Changes to an antibody Fv against a RelE/ParE family toxin

The target was a bacterial type II toxin-antitoxin system RelE/ParE family toxin: MHKYTVRIADSVVKKLSKLPTDVENKIVISIESLIHNPRPHGCKKLKARDGYRVRVGDYRIIYQIIDNILTVLVLDIGHRKDIYQ

The starting Fv, numbered sequentially along each chain, was: VH: EVQLQQSGAELVKPGASVKLSCTASGFTFTLLFMHWVKQRPEQGLEWIGRIQIQIGITKYDPKFQGKATITADTSSNAAYLQLSSLTSEDTAVYFCARQGSALDYWGQGTLVTVSS VL: DIVLTQSPASLAVSLGQRATISCRASESIQSSDITLMHWYQQKPGQPPKLLIYRASNLESGIPTRFSGSGSRTDFTLTINPVEADDVATYYCQQSSSDPNAFGGGTKLEIK

Predicted complex (target, then binder):
């Protein structure tokens, strides 16, 4: 089994730091799991852009997988839109 | 092999400051958080605080606010703990530990002895 | 702040028997489907070693005679059967809220 290097955009780290500690840690656990499996059950390939998403509670993690260098790039996290859009 | 290597033991006088280091090596995965933990002789573990290594955001136990300052250097994959205005109550072993799901890697500890 | 109360403070168990260590939290640790409560073993002169993460998950390389259970405020570490190598102090730790907290520790001895 291959292990991936996970790199996280600074903007994502900043967003994480503003979340409640339990939510931040839950998301960090999910991000770290990508080291061992970058395509976990429940991940979805994005339609309009290169990359994947996974859900962690009410949040989505947006990332890319670069298999030839065994690297995952975490590009964004966001709360689900919950008002009429 | 994954290692957290801590700086050597310190013997310091009351009122002084000391800066401890913790350097990570051998990681094949992202190092996100480093925690610092105090253990007084024959006592339990006390959480001091944590730092997000990449951008330097810290959180502290209120008991250590003003006593402890945690910093990091991303280029060397290191974290630091500075203790100020030392008293006999600060005599302890100080551990660094990295956070994955839990504190899964720990340094060997650094003994700080505050003696007059 | 969440306070973790471990019991007992010390425990003497015969080889081959079951040891049960309790950790009670002053507030619920449960965060939806995840429980950020962990268990560590510390032998004299060594740093703590992770045994159980997220209440019930066995860390890689830890013997299956260690197990964790519990939810919300009541958590248990079980060692069954106890072996001589298990002489150590055991700590629970919550990472659900800041400040993080450790329990006071439970010292396990062989009768």

All structures and binding outcomes here were predicted from modeled interfaces, and none was measured.

The first design carried heavy-chain Q52->V in CDR-H2. Binding-wise, it was predicted to be severely impaired. Q52 had rested against V13 on a target helix, whereas the variant could not be placed reliably. Valine might seem a natural partner for valine, but it may have lacked the reach or polarity needed here.

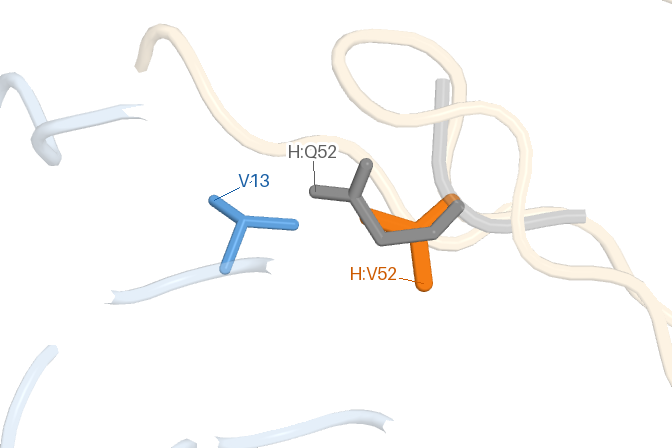
Heavy-chain Q52->V laid onto the parent's pose near target V13, with the old side chain gray, the new one orange and the target blue. Only one of the repeated predictions is pictured each time, with dashes for its possible hydrogen bonds; only those that persist from model to model count as bonds in the text.

Next came heavy-chain Q54->N and R98->K with light-chain S96->N. Together they greatly weakened the predicted interaction and left the pose uncertain. Q54 had hydrogen-bonded to target D10 and the I8 backbone, R98 had formed a salt bridge with target E32, and S96 had bonded backbone to backbone with target D22. Even conservative changes can spoil such geometry, though none could be blamed individually.

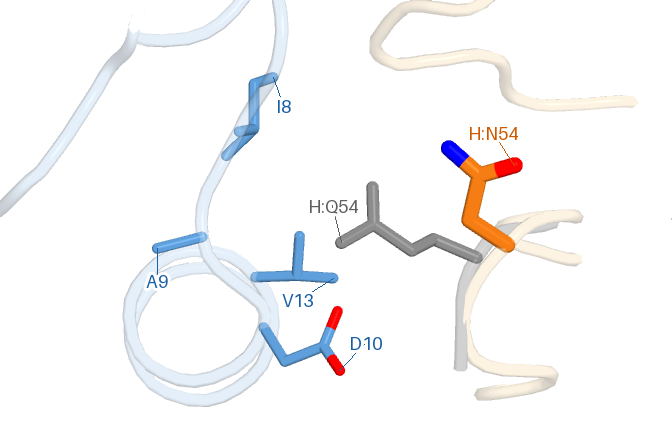
Heavy-chain Q54->N beside target I8, A9, D10 and V13.

With heavy-chain G100->V and light-chain S31->I, expected engagement fell sharply, again without a trustworthy pose. G100 in CDR-H3 had only grazed target E32, while S31 in CDR-L1 had hydrogen-bonded to target D22. Isoleucine cannot make that side-chain bond, and either branched residue might have crowded its loop.

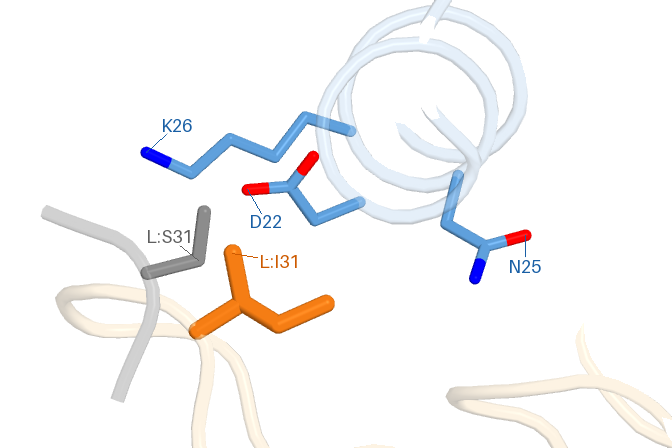
Light-chain S31->I beside target D22, N25 and K26.

Judged against the parent sequence, light-chain L36->F gave a firmer predicted hold. The CDR-L1 leucine had lain against target D22 and N25, and phenylalanine reached K26 as well. Target K26 lost its salt bridge with light-chain D33 but gained packing and a hydrogen bond from light-chain S31. The broader ring probably covered this helix better. This design became the parent sequence.

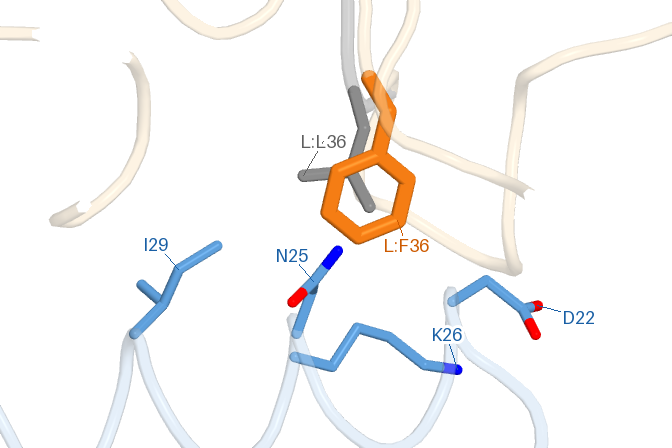
Light-chain L36->F beside target D22, N25, K26 and I29.

Predicted binding was essentially unchanged by heavy-chain I55->V. Valine touched target D10, V13 and K14 just as isoleucine had, suggesting that the extra carbon added little. The parent sequence kept I55.

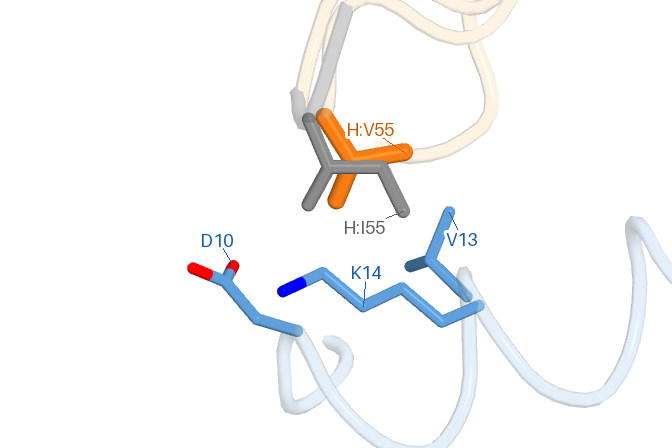
Heavy-chain I55->V beside target D10, V13 and K14.

Combining heavy-chain S101->G with light-chain S32->T and R54->G weakened the modeled interaction substantially. Glycine at 101 still brushed target I29 and E32, and threonine kept the hydrogen bond to target K26, although light-chain S31 no longer nestled against that lysine. The clearest loss was in CDR-L2, where R54 had covered target I29. Uncovering that hydrophobic side chain was a plausible cost, as was the flexibility of the new glycines.

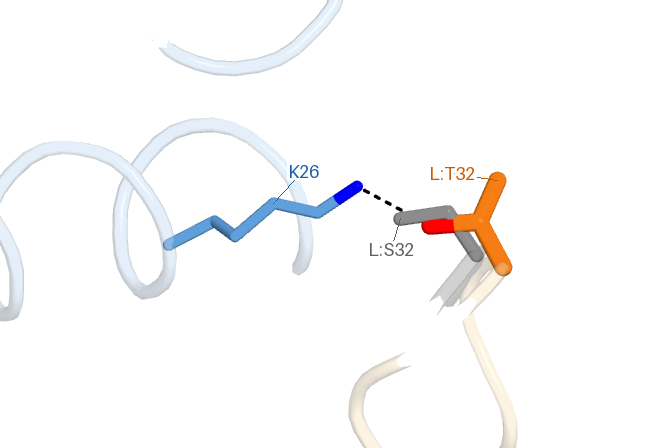
Light-chain S32->T beside target K26.

When the binder took on heavy-chain L32->E and light-chain S97->G, its predicted engagement was badly impaired. L32 had made glancing contact with target V28, which glutamate did not sustain, while position 97 stayed at the fringe of target T21. These small differences hardly explained the drop, though a charge near a hydrophobic patch may have been costly.

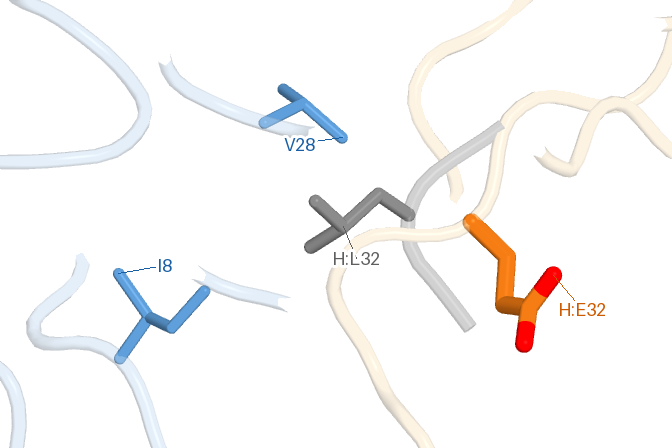
Heavy-chain L32->E beside target I8 and V28.

Heavy-chain T28->I with light-chain S32->G tightened the predicted hold. Locally, both gave something up: position 28 lost its light touch on target I35, and glycine dropped the hydrogen bond to target K26. The gains lay nearby in CDR-H1, where heavy-chain F29 met target K3 and formed a backbone hydrogen bond with V6 on the target's strand, and heavy-chain T30 reached target E32. A better-seated loop may have been responsible, though neither change was tested alone. Both entered the parent sequence.

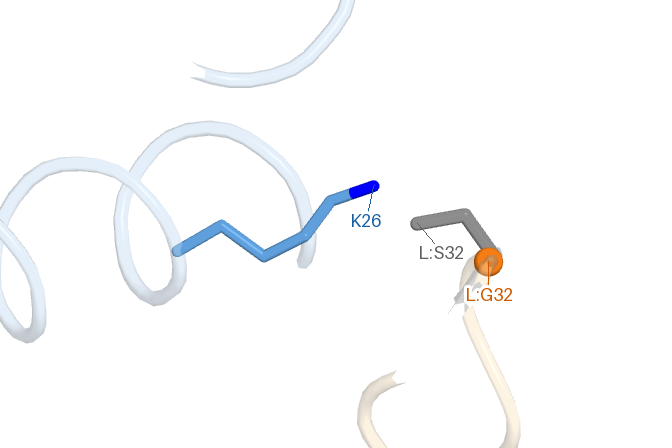
Light-chain S32->G beside target K26.

The design with heavy-chain R50->P and light-chain S96->V was predicted to bind less well. Valine preserved the backbone bond to target D22, but proline abolished the CDR-H2 salt bridge with target E24. Heavy-chain F33 gained contact with target V28, while CDR-H1 lost its hold on target V6 and heavy-chain T30 left target E32 and I35. The missing charge pair and proline's backbone constraint were both plausible causes.

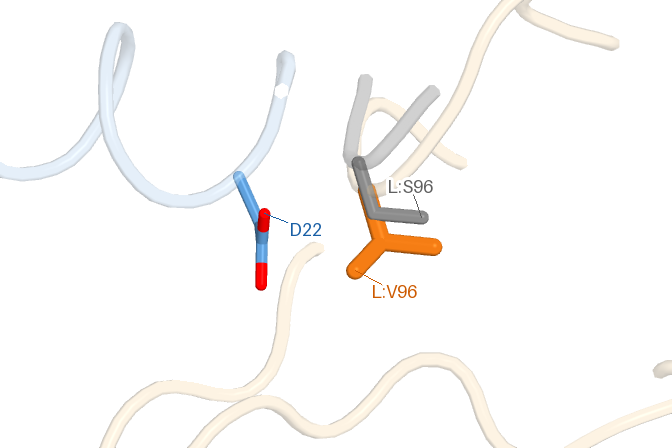
Light-chain S96->V beside target D22.

On its own, heavy-chain Q54->K weakened the predicted interaction. Lysine kept the bond to the target I8 backbone and turned the hydrogen bond with D10 into a salt bridge. However, heavy-chain T30 came away from target E32 and I35, and light-chain I34 from target I29. In this parent sequence, the charge pair apparently did not repay the lost packing.

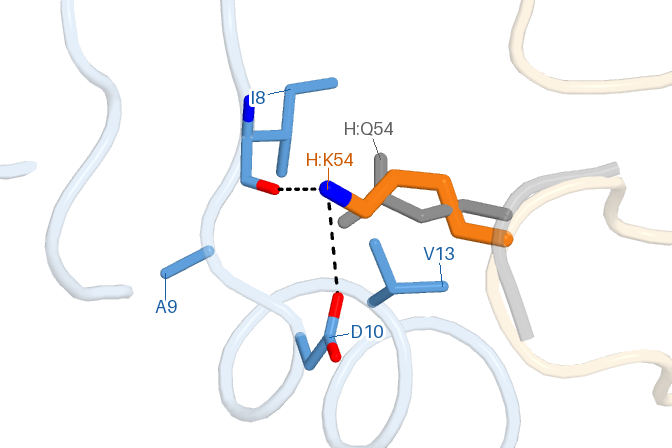
Heavy-chain Q54->K beside target I8, A9, D10 and V13.

Pairing heavy-chain Q54->K with I55->V also reduced expected engagement. K54 paired with target D10 and touched V13 but lost the I8 bond, and V55 retained only V13. Heavy-chain T30 moved from target E32 and I35 to V6 and I8, while heavy-chain F29 lost its V6 bond. Valine's earlier ability to match isoleucine's contacts thus seemed to depend on its surroundings.

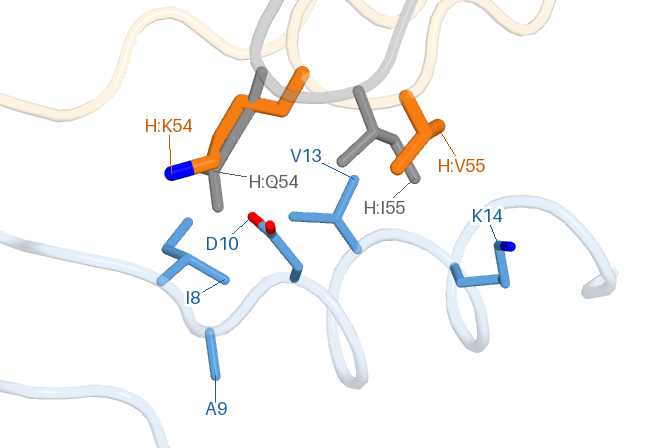
Heavy-chain Q54->K and I55->V beside target I8, D10, V13 and K14.

Against the parent sequence, heavy-chain I28->P with Q54->K had a looser modeled hold. Proline skimmed target T5 and V6, where isoleucine had made no lasting contact, and K54 engaged target I8, D10 and V13. Heavy-chain T30 left target E32 and bonded to the V6 and I8 backbones, but heavy-chain F29 lost both K3 and its V6 bond. The loop appeared to have traded contacts without profit.

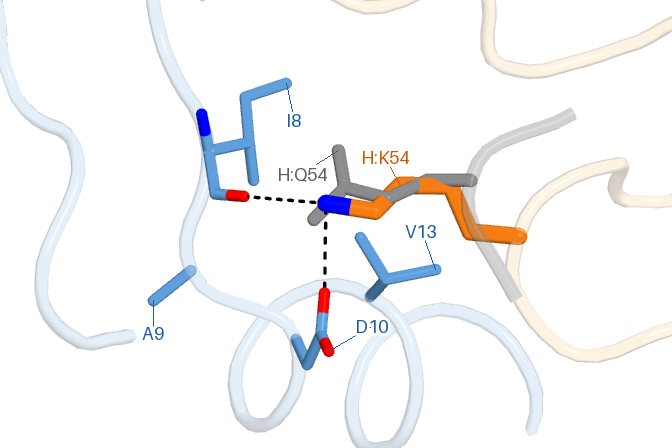
Heavy-chain Q54->K beside target I8, A9, D10 and V13, in the design also carrying heavy-chain I28->P.

Heavy-chain F29->T left predicted binding about the same. Like phenylalanine, threonine touched target I35 and bonded to the V6 backbone. Heavy-chain I28 took over the contact with target K3, and heavy-chain T30 exchanged E32 and I35 for a backbone bond with V6. The ring therefore seemed dispensable, but the parent sequence was retained.

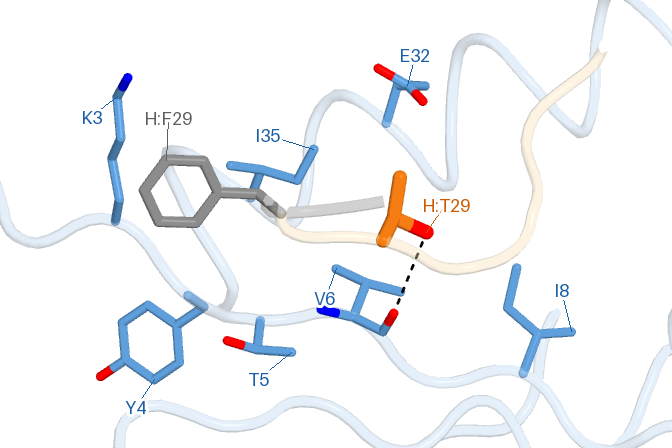
Heavy-chain F29->T beside target K3, V6, I8, E32 and I35.

Heavy-chain I28->P, F29->T and Q54->K together strengthened the predicted interaction. P28 assumed F29's former role, lying against target K3 and I35 and bonding through its backbone to V6, while T29 stayed on I35. Heavy-chain T30 left target E32 and I35 to run along the strand, touching R7 and bonding to the V6 and I8 backbones. K54 replaced glutamine's hydrogen bonds with a salt bridge to target D10 and packing against I8, which heavy-chain L32 released. Since the same design with F29 had fared worse, the smaller threonine probably let the loop settle into this shifted register. All three changes joined the parent sequence.

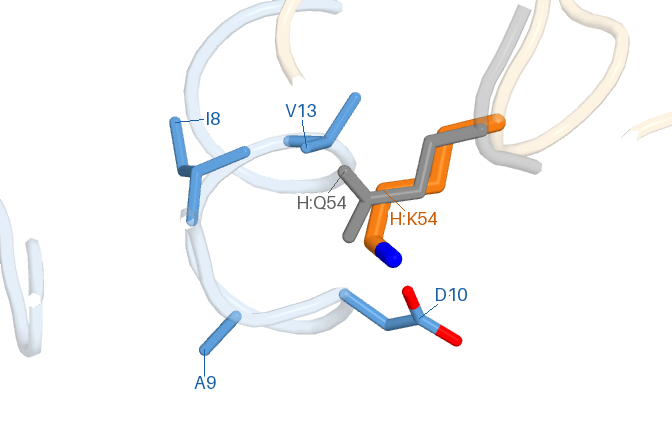
Heavy-chain Q54->K beside target I8, A9, D10 and V13, in the design also carrying heavy-chain I28->P and F29->T.

With heavy-chain L31->N and R50->N, expected engagement dropped steeply and no dependable pose emerged. L31 had sat among target I8, L16, V28 and I31, a hydrophobic pocket ill suited to an amide. Asparagine at 50 could not reproduce the salt bridge with target E24. Either loss might have sufficed.

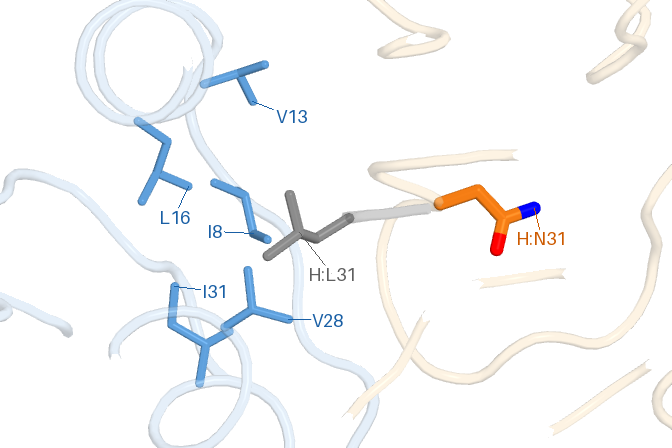
Heavy-chain L31->N beside target I8, V13, L16, V28 and I31.

Light-chain S97->Y made the predicted hold neither firmer nor looser. Serine in CDR-L3 had just reached target T21, whereas tyrosine leaned on D22. Heavy-chain R50 gained a hydrogen bond to target T21, and heavy-chain S101 and light-chain F36 met target I29. These added contacts brought no clear benefit, so S97 stayed.

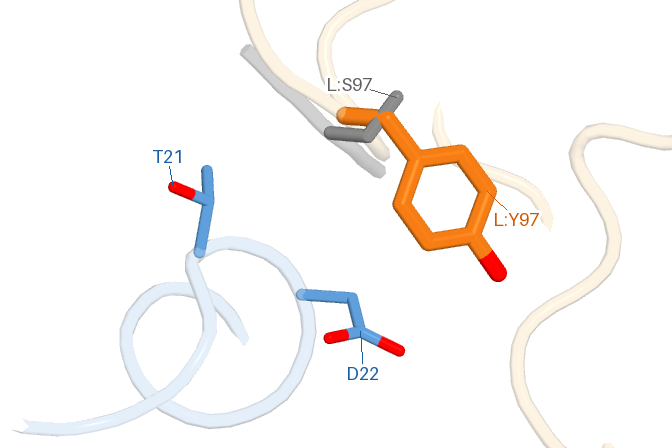
Light-chain S97->Y beside target T21 and D22.

The best design combined heavy-chain T28->P, F29->T and Q54->K with light-chain S32->G and L36->F. Its interface was confidently modeled, and it was predicted to bind far better than the start: VH: EVQLQQSGAELVKPGASVKLSCTASGFPTTLLFMHWVKQRPEQGLEWIGRIQIKIGITKYDPKFQGKATITADTSSNAAYLQLSSLTSEDTAVYFCARQGSALDYWGQGTLVTVSS VL: DIVLTQSPASLAVSLGQRATISCRASESIQSGDITFMHWYQQKPGQPPKLLIYRASNLESGIPTRFSGSGSRTDFTLTINPVEADDVATYYCQQSSSDPNAFGGGTKLEIK

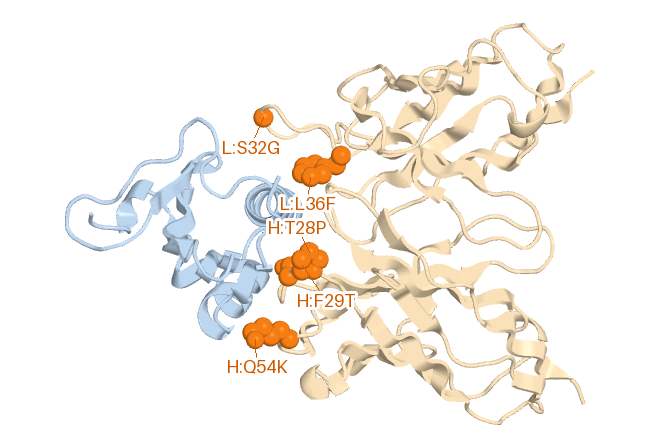
The final complex, with the target pale blue, the binder pale orange and side chains that differ from the start as orange spheres.

Overall, the predictions favored a binder that followed the target's V6 to I8 strand with backbone hydrogen bonds while covering the neighboring helices. Heavy-chain P28, T29 and T30 served the strand and target I35, and hydrophobic heavy-chain L31 filled the pocket beside them. Positive side chains faced target acids, with heavy-chain R50 at E24, R98 at E32 and K54 at D10, although that lysine was favored only alongside P28 and T29. Target V13 was best met by heavy-chain glutamine at 52 and a branched aliphatic residue at 55. On the light chain, the models favored aromatic F36 over target D22, N25 and K26, small polar S31 beside it, and long R54 over target I29.

The predictions argued against valine at heavy-chain 52 and, less certainly because the changes came in groups, against polar or charged replacements for heavy-chain L31 and L32, removing the interface arginines, or adding bulk at heavy-chain G100 and light-chain S31.